A binder for this site on the HMA domain-containing protein from Microvirgula faces a mixed chemical problem: acidic and basic side chains lie among small nonpolar patches and exposed backbone, each calling for a different partner. All structures and binding effects here come from computation, not experiment.

Target: MPDRELSKCRDIVVLAEPDAAAALLGRLPGVSAQAFPDQQRVTVRYDVDQHQYQQLRALLLQCGFPLEDSHYARMRDALIDYSESVQLHNLGVPATALKSREAYMHVYEQHMHGDHDATPEELRREL

Starting antibody Fv: VH: QVQLQESGAEVMKPGASVKISCKATGYKFKNYIMEWMKQRPGGGLEYIGEIFPKLGLIYYNEKFKGKATFTADTSSNTAYMQLSSLTSEDSAVYYCARYDYNNYYWGQGTTLTVSS VL: DIELTQSPATLSVTPGDSVSLSCRASQSVRSYLHWYQQKSHEPPRLLIKYASTLVSGIPSRFSGSGSGTDFTLSINSVETEDFGMYFCGQSAGRPITFGGGTKLEIK

This is the structural model for those sequences.
């Protein structure tokens, strides 16, 4: 019963190279993703207790993919993020345990190519 | 057209190290994860790990930690895998591969033979 | 690691026969199971993604079914170009893992 409600199918508008974005997301365990380049859209499927919409978007931003940033997109994204946070709360999973971009990235071993990189665009948003 | 060209076959002695290259053409190399696979004769495929060149992010299958080391050179669009402390168990065909949402692109394979 | 067990190890058939290949996972992989074909001296080729989705360009005689732990690749009316090795692979957990393969050979 709860497992059927855990599955999510979400659209992410990716303004450039949606095929590369879908390929990146599809390498995550338990994620499937398909690009529709003519619509600048990626459809992503996941279980909410393994991945969250907010964290998947943050990964794309950190990897340099430009995402839609309109009034409508912000409202849609906020509603989705809120819905998933309520579901995780009801399951007893603290939101802070699953939403950290750095916790998400810790599954990789990082090899930084130079410490001189400019701050990525997404890191200068209001934090 | 996406193409992955691997370096040529290698014959090595136990205890040595080898570096296999995978040159990518036909796509934006740094924007896609490159995977490495091992296939022993008569055996199935084993996933060694992957590298995302844009950020230098690497995942190693625990079985291959300490054995394989990934690097990437974005100026030459080439991924590398180094295998260290070679044994006969390392004799296999090694593939680089690149996934996208509809296709899986593979190199032609690099045959490694480790013999005394 | 999630283990994938394929059966049978070898399947000998005549062109025109219909066949089914089995893949069983040691724990649920839901629908994150994929099927590959490998011919002699070639890298693998993806046939079926996510248990049942036929990859573009793959003949419709190939189909996949199953969910959870039990999966089947079916080939309706085997053709001569279909002989070779078939692997299942899973992307539900890391590391991704593959089955040992089923060899489809001419009788």

Numbering runs sequentially along each chain. At the start, heavy-chain Lys28 pairs with target Glu17, heavy-chain Glu35 and Glu50 with target Arg27, and light-chain Arg30 with target Asp47. Each variant is compared with the baseline, the best design so far.

## Variant 1

Do heavy-chain Asp100Leu and Tyr104Trp make this a better binder?

Prediction: No, a far worse one.

These CDR-H3 residues originally just graze target Ala23 and Arg27, respectively. The variant cannot be placed reliably, so contacts offer no explanation. Losing a charge and adding bulk may disturb the loop.

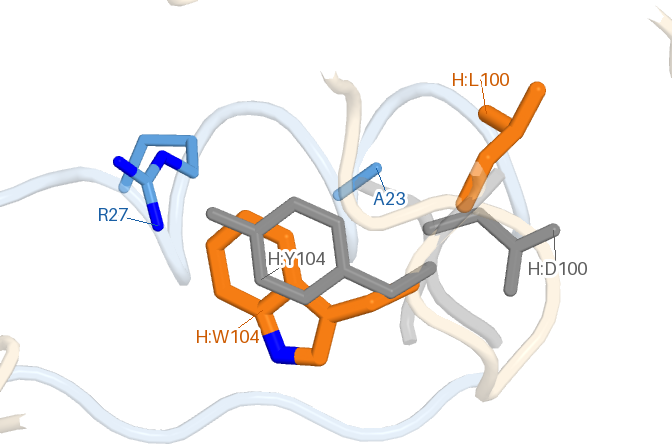
Heavy-chain Asp100Leu and Tyr104Trp are overlaid on the baseline pose near target Ala23 and Arg27, with old side chains gray, new ones orange and target residues blue. Only one of the repeated predictions is pictured each time, with dashes for its possible hydrogen bonds; the description keeps to bonds found in a majority of the models.

## Variant 2

Should heavy-chain Lys54Arg with Tyr101Ser be avoided?

Prediction: No, the pair greatly boosts modelled binding.

In CDR-H2, arginine keeps lysine's hydrogen bond to the target Cys63 backbone and also reaches target Leu127. In CDR-H3, serine retains only Ala22 of tyrosine's target partners Asp19, Ala22, Gln34 and Ala35. Heavy-chain Tyr104 gains a hydrogen bond to target Arg27. Neither swap can be credited alone, and both enter the baseline.

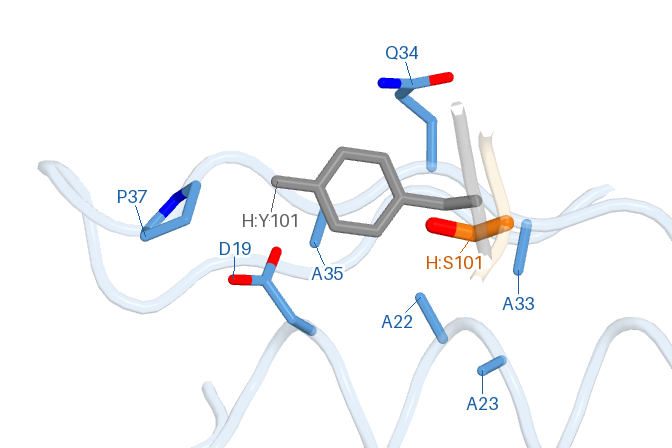
Heavy-chain Tyr101Ser is shown with target Asp19, Ala22, Gln34 and Ala35.

## Variant 3

What verdict would you give heavy-chain Tyr104Asn with light-chain Arg30Glu?

Prediction: Unfavourable; expected binding falls sharply.

In the baseline, the tyrosine hydrogen-bonds to target Arg27 and the CDR-L1 arginine pairs with target Asp47. No dependable structure emerges for the variant. Asparagine may be too short, and glutamate may repel the aspartate, but their effects cannot be separated.

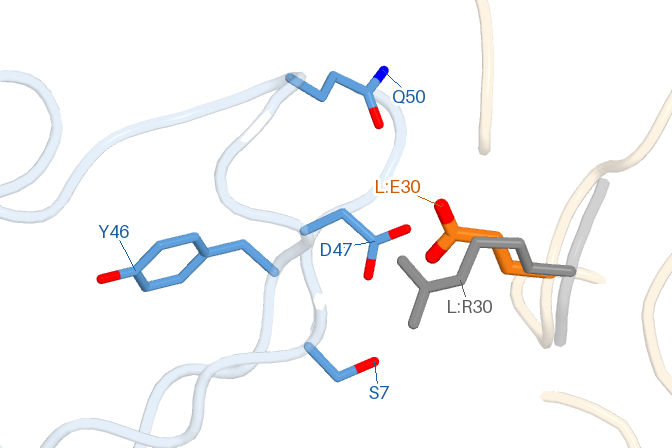
Light-chain Arg30Glu is overlaid on the baseline pose near target Asp47 and Gln50.

## Variant 4

Gain, loss or no change from heavy-chain Arg54Leu?

Prediction: A large loss.

Arginine bonds to the target Cys63 backbone and rests against target Leu127. The variant's placement is uncertain, but leucine's side chain cannot donate a hydrogen bond, which suggests that this position needs a polar tip.

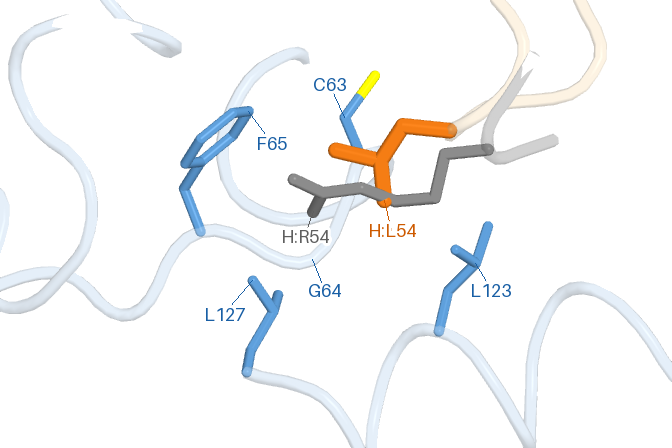
Heavy-chain Arg54Leu is overlaid on the baseline pose near target Cys63 and Leu127.

## Variant 5

After heavy-chain Asn31Ser, does the antibody bind more or less avidly?

Prediction: More avidly, it seems.

In the baseline, this CDR-H1 asparagine only brushes target Glu17 and Ala20. Serine hydrogen-bonds to that glutamate, and heavy-chain Arg54 gains a salt bridge to it, although heavy-chain Leu57 leaves target Gln110. The smaller side chain may let both partners share the carboxylate. The swap is kept.

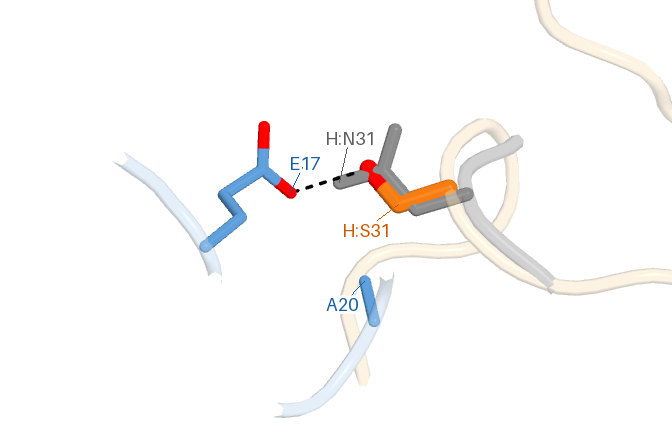
Heavy-chain Asn31Ser is shown with target Glu17 and Ala20.

## Variant 6

Does light-chain Arg94Tyr make this a better binder?

Prediction: No, a worse one.

Both CDR-L3 side chains lie against target Pro29, and tyrosine also touches target Ala103. The extra contact brings no net benefit, and the contacts leave the decline unexplained.

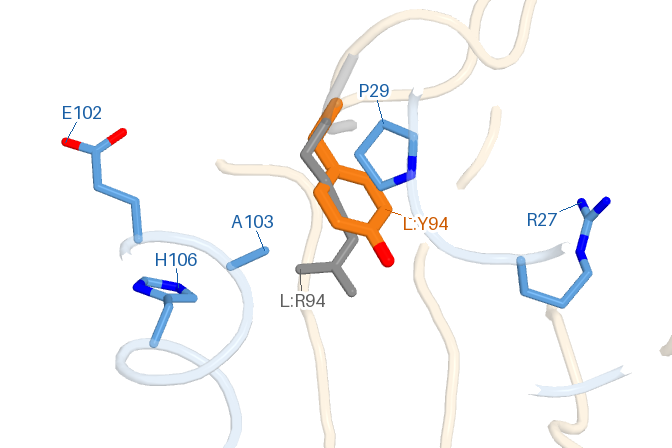
Light-chain Arg94Tyr is shown with target Pro29 and Ala103.

## Variant 7

Should light-chain Arg30Lys be avoided?

Prediction: Not necessarily; it's neutral.

Lysine preserves the packing and salt bridge with target Asp47 but drops arginine's hydrogen bond to target Gln50. That bond appears dispensable. The baseline keeps arginine.

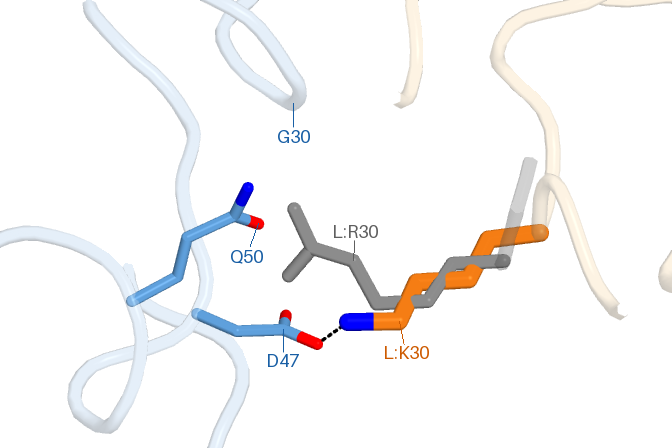
Light-chain Arg30Lys is shown with target Asp47 and Gln50.

## Variant 8

What verdict would you give light-chain Tyr32Leu?

Prediction: Unfavourable; computed binding goes down.

This CDR-L1 tyrosine covers target Gly30, Val31 and Ser32 and hydrogen-bonds to the glycine's backbone. Leucine merely touches the glycine, and light-chain Arg30 loses its bond to target Gln50. A flat ring bearing a hydroxyl probably suits this exposed backbone better.

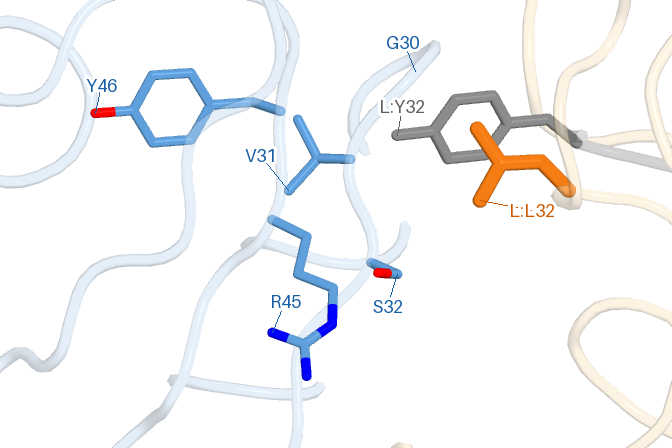
Light-chain Tyr32Leu is shown with target Gly30, Val31 and Ser32.

## Variant 9

Gain, loss or no change from heavy-chain Ile58Leu?

Prediction: Essentially no change.

This CDR-H2 isoleucine skims target Tyr108 and Glu109, while leucine skims only the tyrosine. So peripheral a position probably has little to gain or lose. Isoleucine stays.

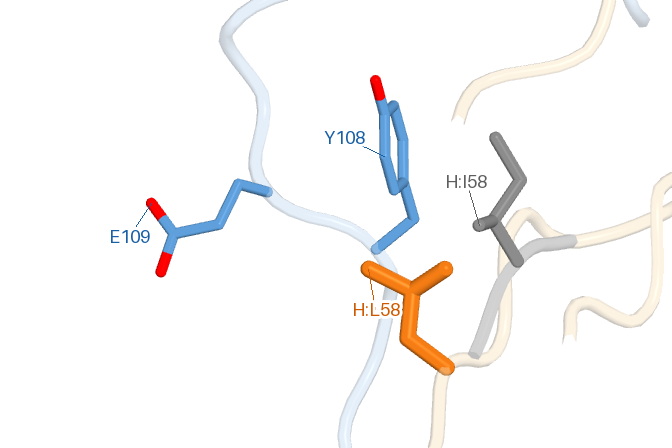
Heavy-chain Ile58Leu is shown with target Tyr108 and Glu109.

## Variant 10

After heavy-chain Glu50Trp and Ser101Tyr plus light-chain Arg30His and Ile96Phe, does the antibody bind more or less avidly?

Prediction: More avidly, it seems.

In CDR-L3, phenylalanine lies against target Arg27 and Pro29, where isoleucine hardly reaches the arginine. Aromatic faces generally suit both residues. Heavy-chain position 101 trades target Ala22 for Gln34, while heavy-chain position 50 has no lasting contact before or after. Histidine gives up the salt bridge to target Asp47 and the bond to target Gln50.

The antibody shifts, moving heavy-chain Phe52 from target Leu24 to Phe65 and bringing heavy-chain Tyr99 onto target Ala23. New packing may outweigh the lost polar contacts, though no swap is isolated. All four enter the baseline.

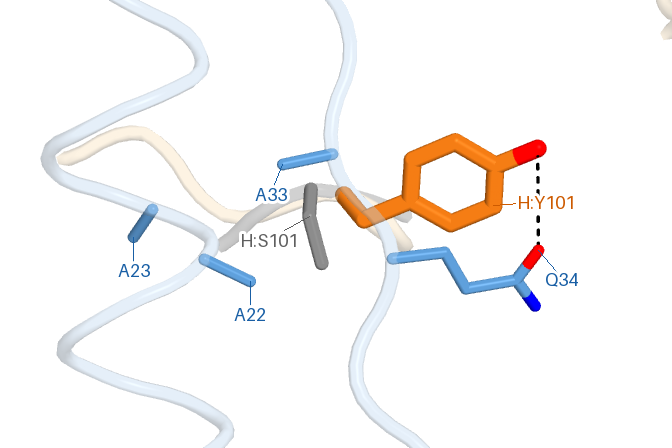
Heavy-chain Ser101Tyr is shown with target Ala22 and Gln34.

## Variant 11

Do heavy-chain Ser31Glu and Arg54Lys make this a better binder?

Prediction: No, a far worse one.

Target Glu17 loses both serine's hydrogen bond and arginine's salt bridge, although lysine still bonds to the target Cys63 backbone. The pose shifts, reshuffling packing elsewhere. Removing two partners of an acid while placing a like charge beside it plausibly explains the drop.

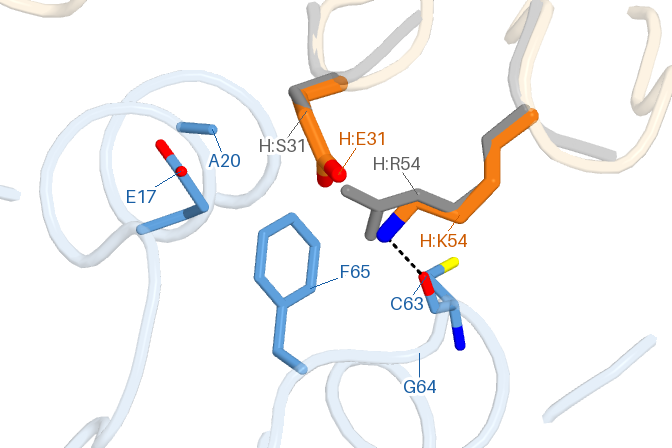
Heavy-chain Ser31Glu and Arg54Lys are shown with target Glu17, Cys63 and Phe65.

## Variant 12

Should heavy-chain Tyr99Trp with light-chain Arg94Glu be avoided?

Prediction: Not necessarily; the pair is neutral.

In CDR-H3, tryptophan keeps target Ala23 and Arg27 but loses Gly26. Glutamate touches target Pro29 as arginine does, so that contact seems not to need positive charge. As the antibody shifts, wider packing by heavy-chain Tyr101 may offset the lost bridge between heavy-chain Lys28 and target Glu17. Neither swap is kept.

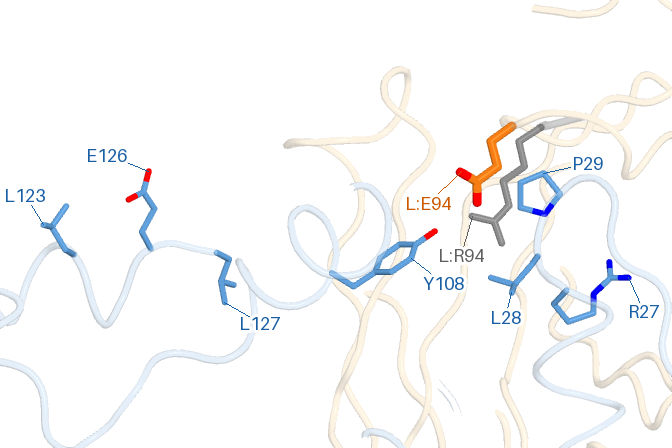
Light-chain Arg94Glu is shown with target Arg27, Leu28 and Pro29.

## Variant 13

What verdict would you give heavy-chain Ile33Leu, Ile58Lys, Tyr59His and Tyr101Ser?

Prediction: Neutral; modelled binding is flat.

The CDR-H1 leucine keeps target Arg27 and adds Leu24, while serine exchanges target Gln34 for Ala22 and Ala23. Heavy-chain positions 58 and 59 make little or no contact either way. The pose shifts and heavy-chain Lys28 leaves target Glu17, so gains and losses may cancel. The baseline stands.

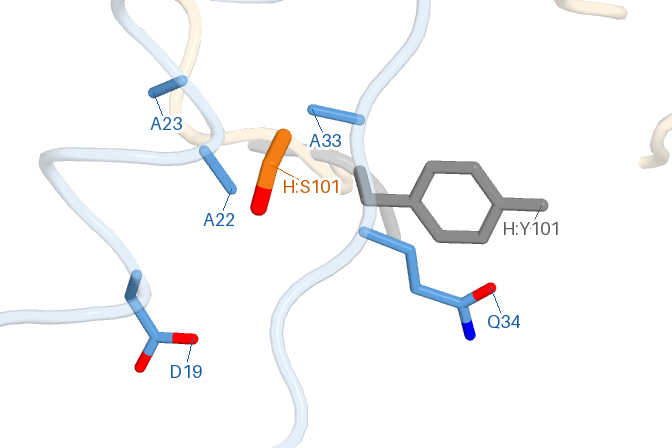
Heavy-chain Tyr101Ser is shown with target Ala22, Ala23 and Gln34.

## Variant 14

Gain, loss or no change from light-chain Ser91His?

Prediction: Loss.

This CDR-L3 position keeps its backbone hydrogen bond with target Gly30, and histidine adds a bond to the target Val31 backbone. The contacts alone do not explain the loss. The antibody shifts, perhaps because the ring fits less comfortably than serine.

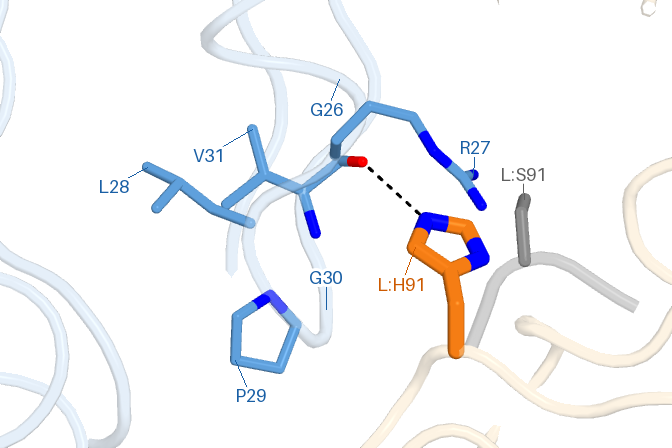
Light-chain Ser91His is shown with target Gly30 and Val31.

## Variant 15

After heavy-chain Phe52Leu and Leu55Ile, does the antibody bind more or less avidly?

Prediction: Apparently neither; computed binding looks unchanged.

Both CDR-H2 positions still touch target Cys63. Removing the ring loses target Phe65, but in the shifted pose isoleucine reaches target Gln62 and its backbone bonds to target Gln110. These and new contacts with target Tyr108 and His111 may compensate. Neither swap is kept.

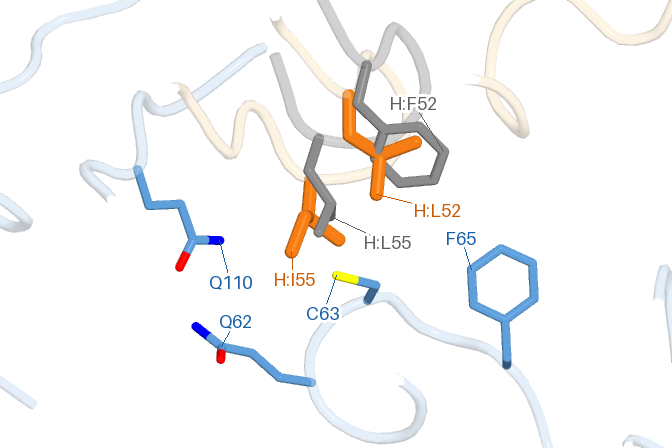
Heavy-chain Phe52Leu and Leu55Ile are shown with target Gln62, Cys63, Phe65 and Gln110.

## Variant 16

Do heavy-chain Lys28Tyr, Trp50Ile and Tyr101Trp plus light-chain Tyr32Thr make this a better binder?

Prediction: No, a far worse one.

In CDR-H1, tyrosine touches target Glu17 without lysine's salt bridge. Threonine loses the bond to the target Gly30 backbone and the contact with target Val31. Heavy-chain position 50 still lacks a lasting contact. In the shifted pose, heavy-chain Trp101 spreads beyond target Gln34 to Asp19, Ala22 and Ala35, but that coverage apparently cannot replace the polar anchors.

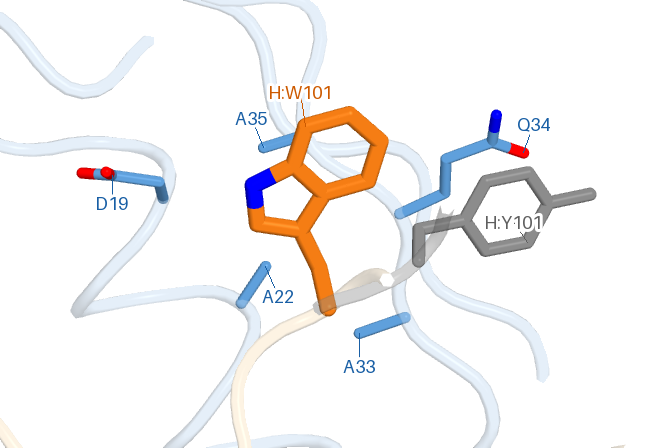
Heavy-chain Tyr101Trp is shown with target Asp19, Ala22, Gln34 and Ala35.

## Variant 17

Should heavy-chain Ser31Asn, Arg54Lys and Tyr99Trp with light-chain Tyr32Asn be avoided?

Prediction: Yes, expected binding drops steeply.

Heavy-chain Asn31 keeps a hydrogen bond to target Glu17, but lysine lacks arginine's salt bridge to it. Light-chain Asn32 loses the target Gly30 backbone bond and Val31 contact, tryptophan loses target Gly26, and the pose shifts. Variants 8 and 11 cast suspicion on light-chain position 32 and heavy-chain position 54, though neither is isolated here.

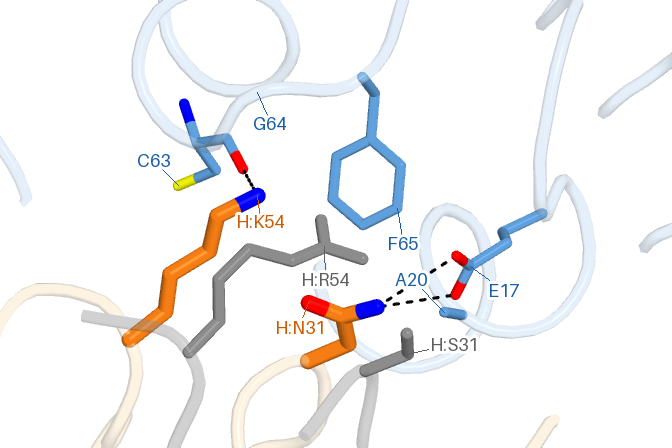
Heavy-chain Ser31Asn and Arg54Lys are shown with target Glu17, Cys63 and Phe65.

## The design and its target

The best design is variant 10, predicted to bind far better than the start. It carries heavy-chain Asn31Ser, Glu50Trp and Lys54Arg and light-chain Arg30His and Ile96Phe, with heavy-chain Tyr101 restored.

Final Fv: VH: QVQLQESGAEVMKPGASVKISCKATGYKFKSYIMEWMKQRPGGGLEYIGWIFPRLGLIYYNEKFKGKATFTADTSSNTAYMQLSSLTSEDSAVYYCARYDYNNYYWGQGTTLTVSS VL: DIELTQSPATLSVTPGDSVSLSCRASQSVHSYLHWYQQKSHEPPRLLIKYASTLVSGIPSRFSGSGSGTDFTLSINSVETEDFGMYFCGQSAGRPFTFGGGTKLEIK

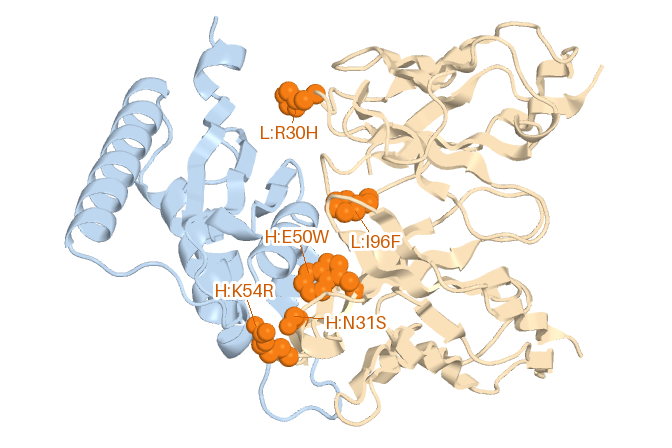
The whole complex shows the target in pale blue and the binder in pale orange, with side chains that differ from the start as orange spheres.

The predictions favour surrounding target Glu17 with positive charges and hydrogen-bond donors: heavy-chain Lys28, Ser31 and Arg54, the last also bonding to the target Cys63 backbone. Nonpolar side chains at heavy-chain positions 52 and 55 cover that cysteine. Target Arg27 is served by an acid, heavy-chain Glu35, and by the rings of heavy-chain Tyr99 and Tyr104 and light-chain Phe96. At target Gly30, the preferred partners are light-chain Tyr32 and a small residue such as light-chain Ser91. Heavy-chain positions 58 and 101 appear more tolerant.

The predictions disfavour leucine at heavy-chain position 54, removing the ring of light-chain Tyr32, and light-chain Ser91His or Arg94Tyr. Acids facing target Glu17 or Asp47 also look harmful, though that evidence comes from combined swaps. Preserving well-matched partners appears to matter more than adding contacts.